Researcher: The target is Methyltransferase type 11 domain-containing protein, from the TACK group.

Target sequence: MSTAMVFERLWSRYDRWYERNRVIAENELRAVQGLGLRGRGVEVGVGTGWFASRLGVEYGVDPSTAMLRVARRRGVEAVQGVGEALPLRSGSMDYVLLIVTLCFVDDPAAVVEEAARVARRGGSVAACIVPRDSAWGRYYMERRTESPFYRVARFYTVSEVEDMMREAGLMIDAYSSVLRFPPWGKPVEEEPEPSPRGGFVCVKAVKP

Starting nanobody, numbered sequentially: EVQLVESGGGLVQAGGSLRLSCVASGIDISFLLMAWYRQPPGNERDWVATILNSLTSYADSVKGRFTVSRDNAKNTLYLQMNSLEPEDTATYYCWDFLTDIWGQGTLVTVSS

Modeller: Every structure and binding outcome here is a prediction from modelled complexes, with nothing measured.

Researcher: The first step is L98A/T99V, in the binder's CDR3. What happens?

Modeller: It is predicted to be advantageous, and becomes the parent sequence. A98 keeps the target's L10 but gives up V6 and Y14. V99 retains the backbone hydrogen bond to target R9 and adds packing against V6 and R9. Swapping threonine's hydroxyl for a methyl plausibly suits this largely nonpolar patch, though the two edits cannot be separated.

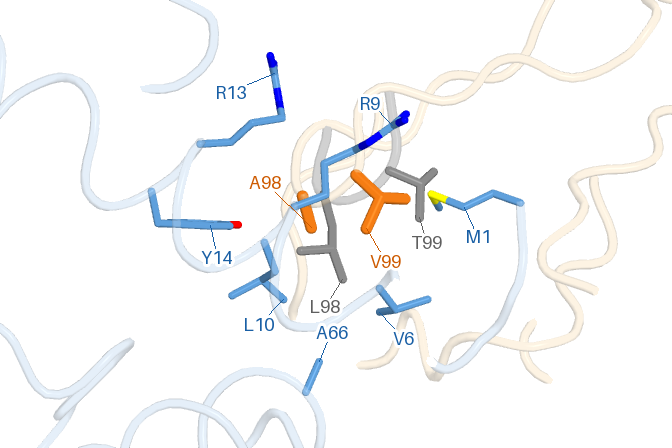
L98A/T99V near target M1, V6, R9 and L10, with old side chains gray, new ones orange and target residues blue. Here and below, any dashes link polar atoms that lie close in one sampled model; the text counts only contacts that most of the models share.

Researcher: What about L52F/L55V, in CDR2?

Modeller: This pair is predicted to be advantageous and is carried forward. F52 adds the target's Y14 to F104, F149 and V152, so a ring may suit these mostly aromatic neighbours. V55 keeps target F104 and V152 and also reaches V105 and R154.

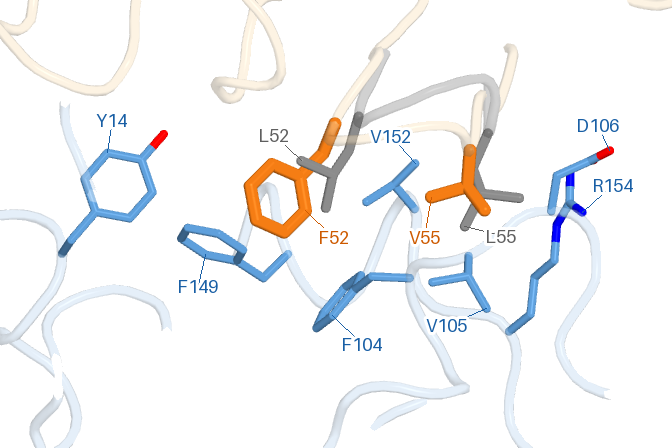
L52F/L55V beside target Y14, F104, V105, F149, V152 and R154.

Researcher: And V55Y/F97T, across CDR2 and CDR3?

Modeller: That is predicted to be severely damaging, with no reliable placement of the binder. In the parent sequence, F97 rests against target R13, Y14, P148 and F149. Threonine probably cannot cover that surface, and tyrosine may crowd position 55.

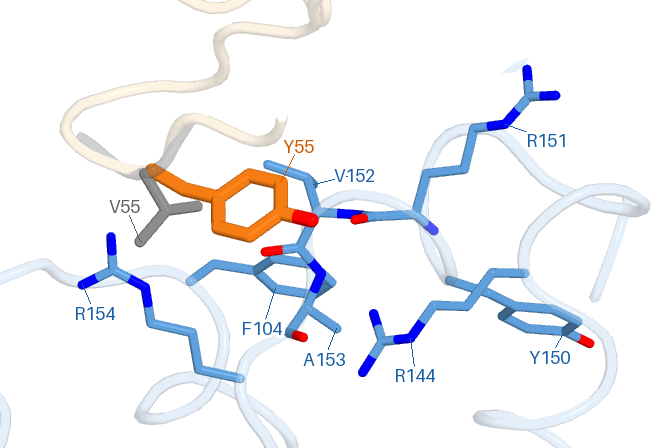
V55Y overlaid on the parent's pose, near target F104, V152 and R154.

Researcher: How does D28A/F97W fare?

Modeller: It is predicted to be highly damaging. In CDR1, A28 cannot make aspartate's hydrogen bond to target T65, and binder L32 loses target M67. W97 keeps all of phenylalanine's contacts, so the lost polar link is a suspect, although the bigger ring could also fit poorly.

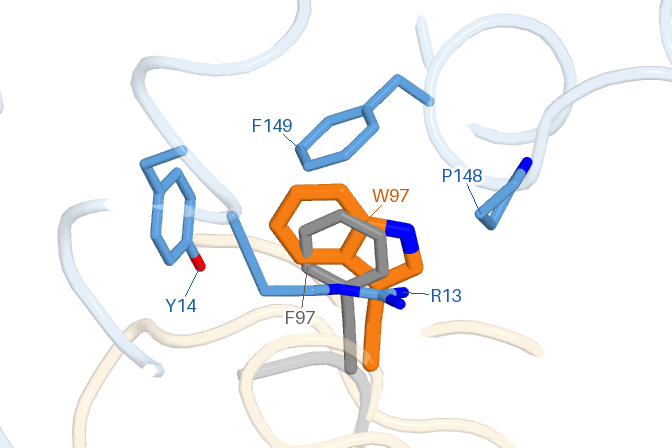
F97W among target R13, Y14, P148 and F149.

Researcher: Next, S57D/F97D?

Modeller: The pair is predicted to be very damaging, leaving the binding mode uncertain. Binder S57, in CDR2, had hydrogen-bonded to the backbone of target R151. Both positions lie near target arginines, but replacing F97 with a charge beside rings and a proline probably costs more than any attraction returns.

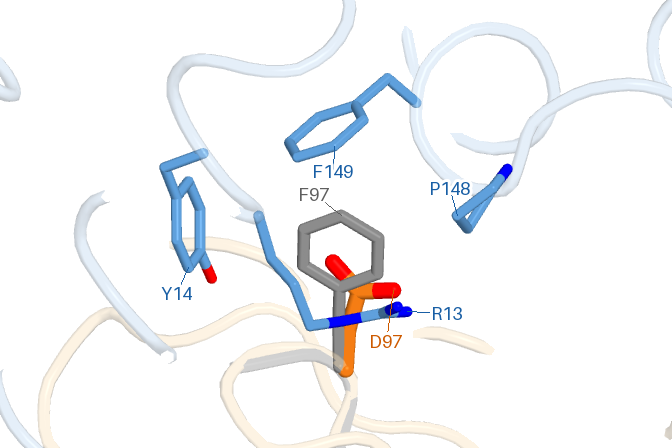
F97D overlaid on the parent's pose, with target R13, Y14, P148 and F149.

Researcher: What does V55L/A98F do?

Modeller: It is predicted to be damaging. L55 loses target V105. F98 extends beyond target L10 to Y14, M67 and F149, while binder L32 loses Y14 and M67. The new ring may simply displace an existing contact.

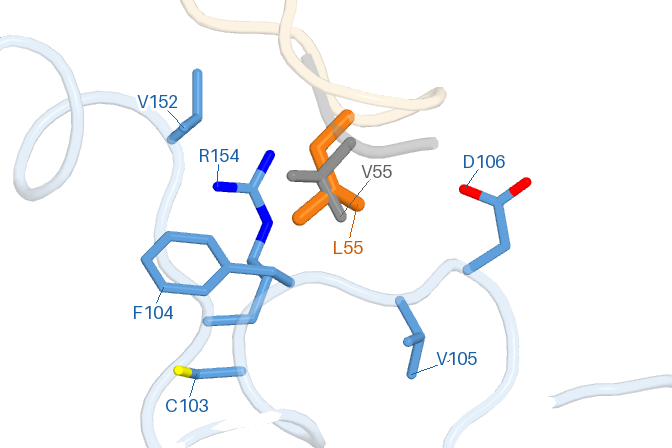
V55L beside target F104, V105, V152 and R154.

Researcher: And W95Y/D100W, both in CDR3?

Modeller: Together they are predicted to be severely damaging, and no dependable complex emerges. The parent's W95 leans on target P148, and its D100 forms a salt bridge with target R13. Tryptophan cannot supply that charge, and tyrosine offers proline a smaller face. Either could matter.

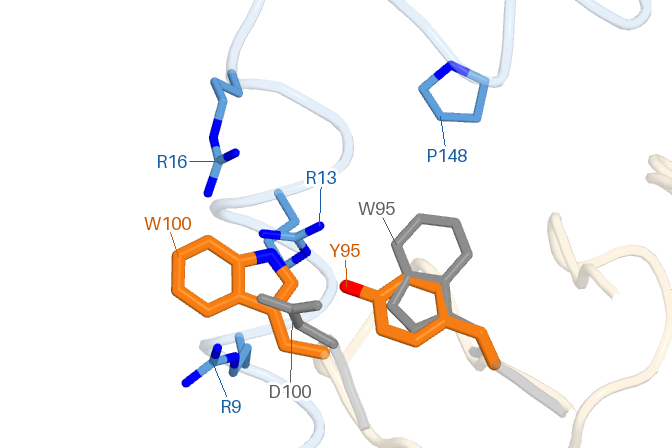
W95Y/D100W overlaid on the parent's pose, near target R13 and P148.

Researcher: How about L33W/F52W?

Modeller: This step is predicted to be highly damaging, with the binder's position unresolved. L33, in CDR1, and F52 both touch target F149 in the parent sequence, so two tryptophans may overfill that shared space.

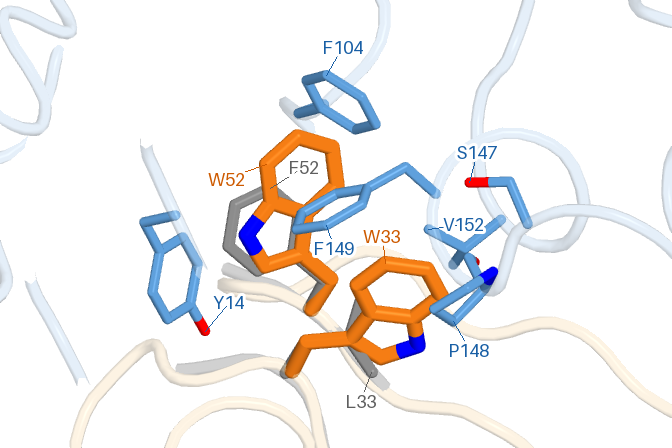
L33W/F52W overlaid on the parent's pose, around target Y14, F104, P148 and F149.

Researcher: What of I27F/L33P, in CDR1?

Modeller: It is predicted to be very damaging and yields no trustworthy pose. Binder I27 had touched target V6, while L33 had packed against P148 and F149 and hydrogen-bonded to Y14 through its backbone. Proline lacks an amide hydrogen and restricts the backbone, which might disrupt that arrangement.

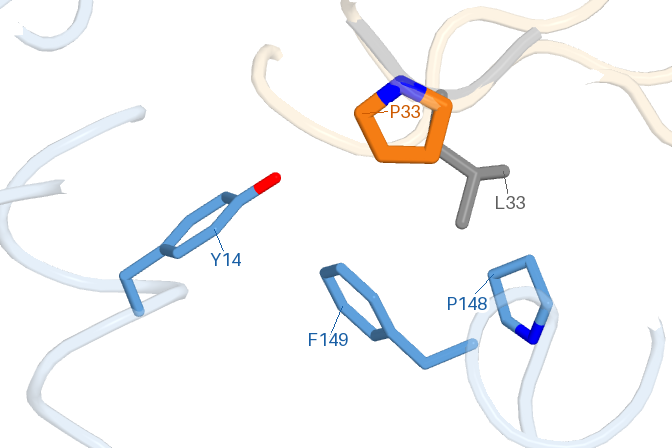
L33P with target Y14, P148 and F149.

Researcher: And V55I/S57K?

Modeller: These edits are predicted to be severely damaging, with no convincing docked arrangement. Isoleucine adds only one carbon to the valine beside target F104 and V105. Lysine brings a positive charge near target R151, so repulsion is a possible cause, but an unconfirmed one.

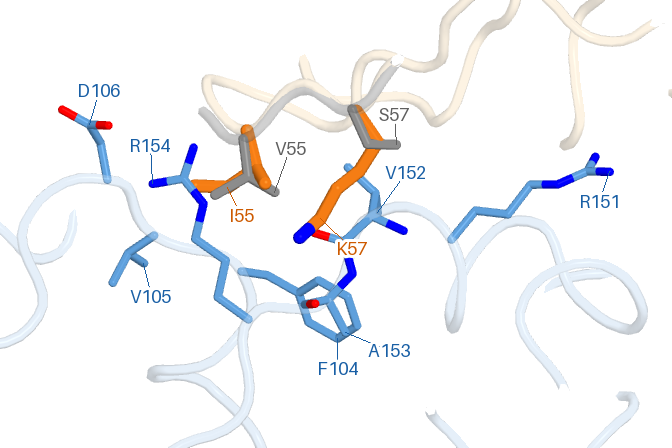
V55I/S57K overlaid on the parent's pose, near target F104, V105, R151 and R154.

Researcher: What happens with T50M/V55M, in CDR2?

Modeller: The combination is predicted to be damaging. M50 reaches past target V152 to P148 and R151, while M55 loses V152. Binder W95 also loses P148, and framework Y37 loses its hydrogen bond to R151. The longer chain at 50 may intrude on both neighbours.

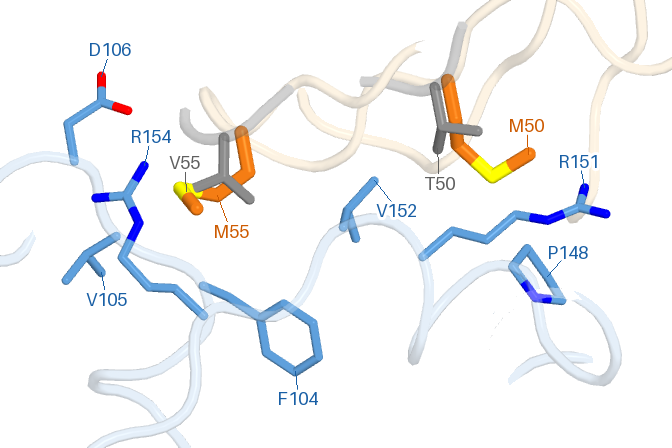
T50M/V55M near target F104, P148, R151 and V152.

Researcher: And T56I/A98F?

Modeller: That is predicted to be highly damaging. Binder position 56, in CDR2, only grazes target V152 and R154 before and after. F98 again reaches target Y14 and M67 as binder L32 loses both, and binder L33 loses its hydrogen bond to Y14. The repeated pattern suggests that a ring at 98 competes with CDR1.

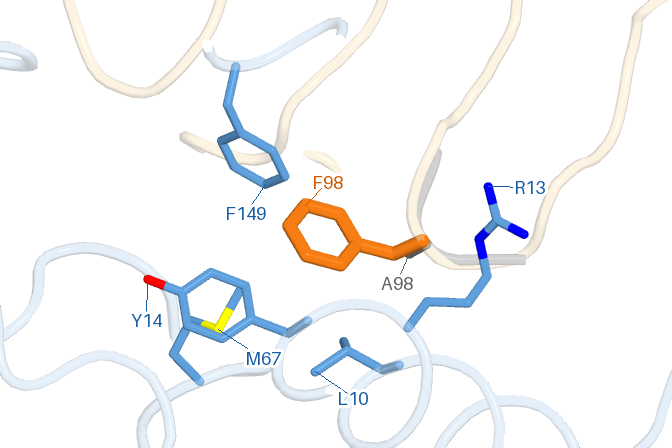
A98F among target L10, Y14 and M67.

Researcher: How does V55N/S57A compare?

Modeller: It is predicted to be tolerated, essentially neutral, so the parent sequence stays. N55 hydrogen-bonds to target R154 and the backbones of C103 and V152, but loses V105. A57 trades serine's hydrogen bond to target R151 for packing, and binder Y37 loses its bond to R151 too. Gains and losses may cancel.

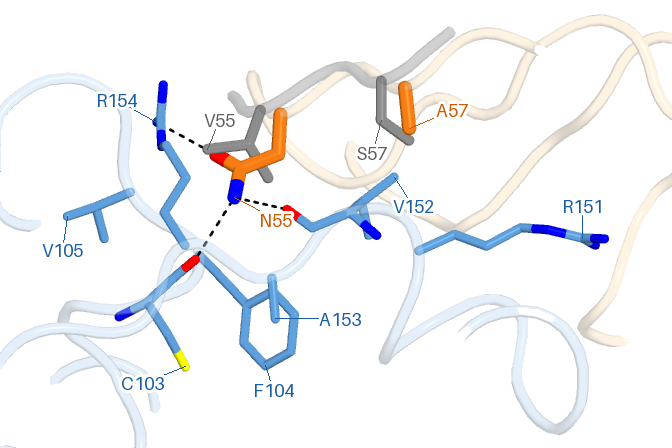
V55N/S57A beside target C103, R151, V152 and R154.

Researcher: What about L32F/F52I?

Modeller: It is predicted to be severely damaging, and the complex has no well-defined pose. The parent's L32 sits against target Y14 and M67, where a ring may be too bulky. Isoleucine at 52 may also fit the target's aromatic cluster poorly.

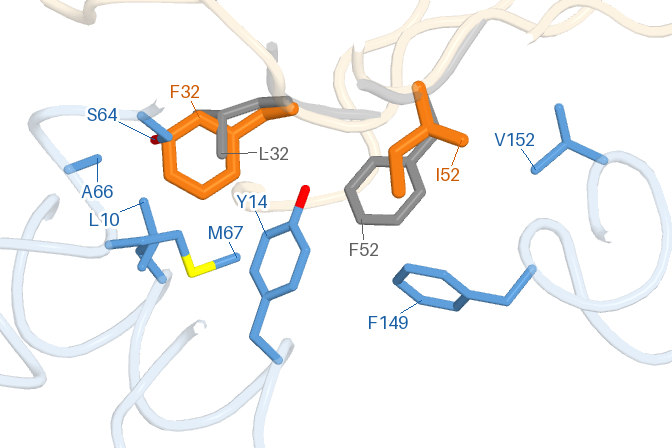
L32F/F52I overlaid on the parent's pose, near target Y14, M67, F149 and V152.

Researcher: And L32Y/T56V?

Modeller: This is predicted to be very damaging, again without a reliable pose. Binder T56 has little target contact and valine is similar in size, so suspicion falls on a ring replacing L32 beside target Y14 and M67.

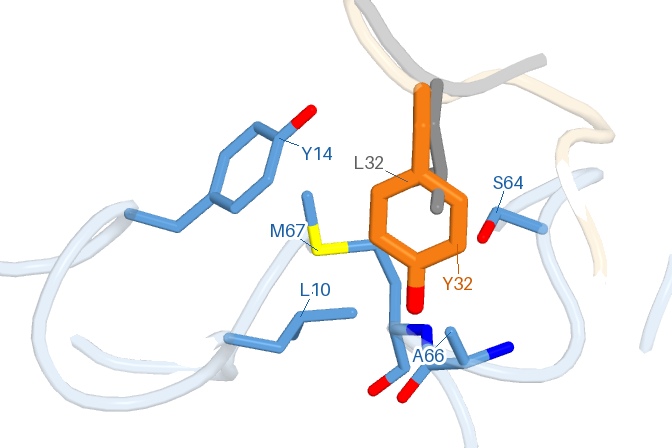
L32Y overlaid on the parent's pose, near target L10, Y14 and M67.

Researcher: What does F31W/S57G do?

Modeller: It is predicted to be advantageous and becomes the parent sequence. In CDR1, W31 keeps target P63 and S64 and adds V82, so the broader ring may cover this loop surface better. G57 gives up the hydrogen bond to target R151 and only brushes it and V152, while binder F52 loses V152. The contacts do not explain whether glycine helps.

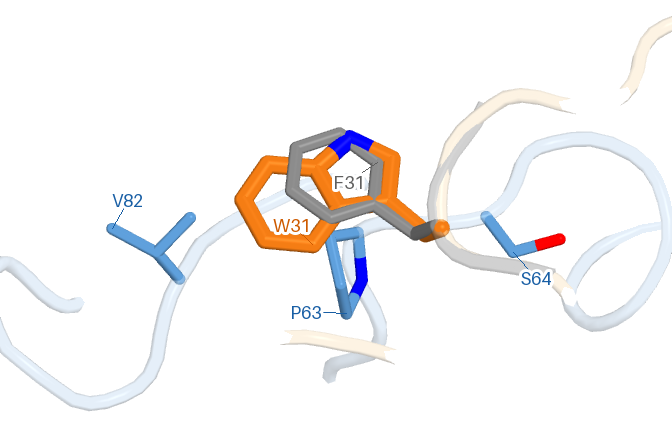
F31W against target P63, S64 and V82.

Researcher: Which design is best overall?

Modeller: The one carrying F31W/L52F/L55V/S57G/L98A/T99V. It is predicted to be strongly advantageous over the start, with a confidently modelled interface.

Its sequence: EVQLVESGGGLVQAGGSLRLSCVASGIDISWLLMAWYRQPPGNERDWVATIFNSVTGYADSVKGRFTVSRDNAKNTLYLQMNSLEPEDTATYYCWDFAVDIWGQGTLVTVSS

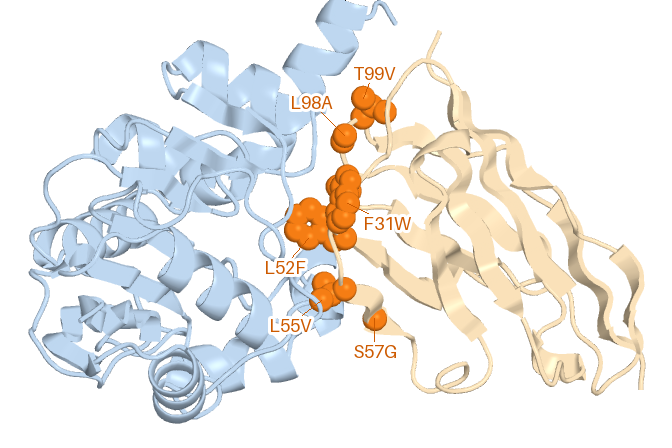
The final complex, with the target pale blue, the binder pale orange and side chains that differ from the start as orange spheres.

Researcher: What does this target want from a binder?

Modeller: Edits came in pairs, so single-position preferences are inferences. The predictions favor a hydrophobic centre, with binder F97, L33, F52 and W95 covering target Y14, F104, P148 and F149, and leucine at 32 against Y14 and M67. Around it, they favor tryptophan at 31 over the target's P63 and V82, and small nonpolar residues at 98 and 99 along the V6 to L10 helix. Position 55 suits a compact residue, valine or perhaps asparagine, and 57 accepts glycine, alanine or serine.

They also favor keeping the binder's polar links: D100 to target R13, D28 to T65, and N53 to the F104 backbone, though N53 was never varied. They disfavor rings at 32 or 98, charges at 57, replacing F97 or L33, and longer side chains at 50 and 55. Added contacts seem to help little when they displace ones the binder already makes.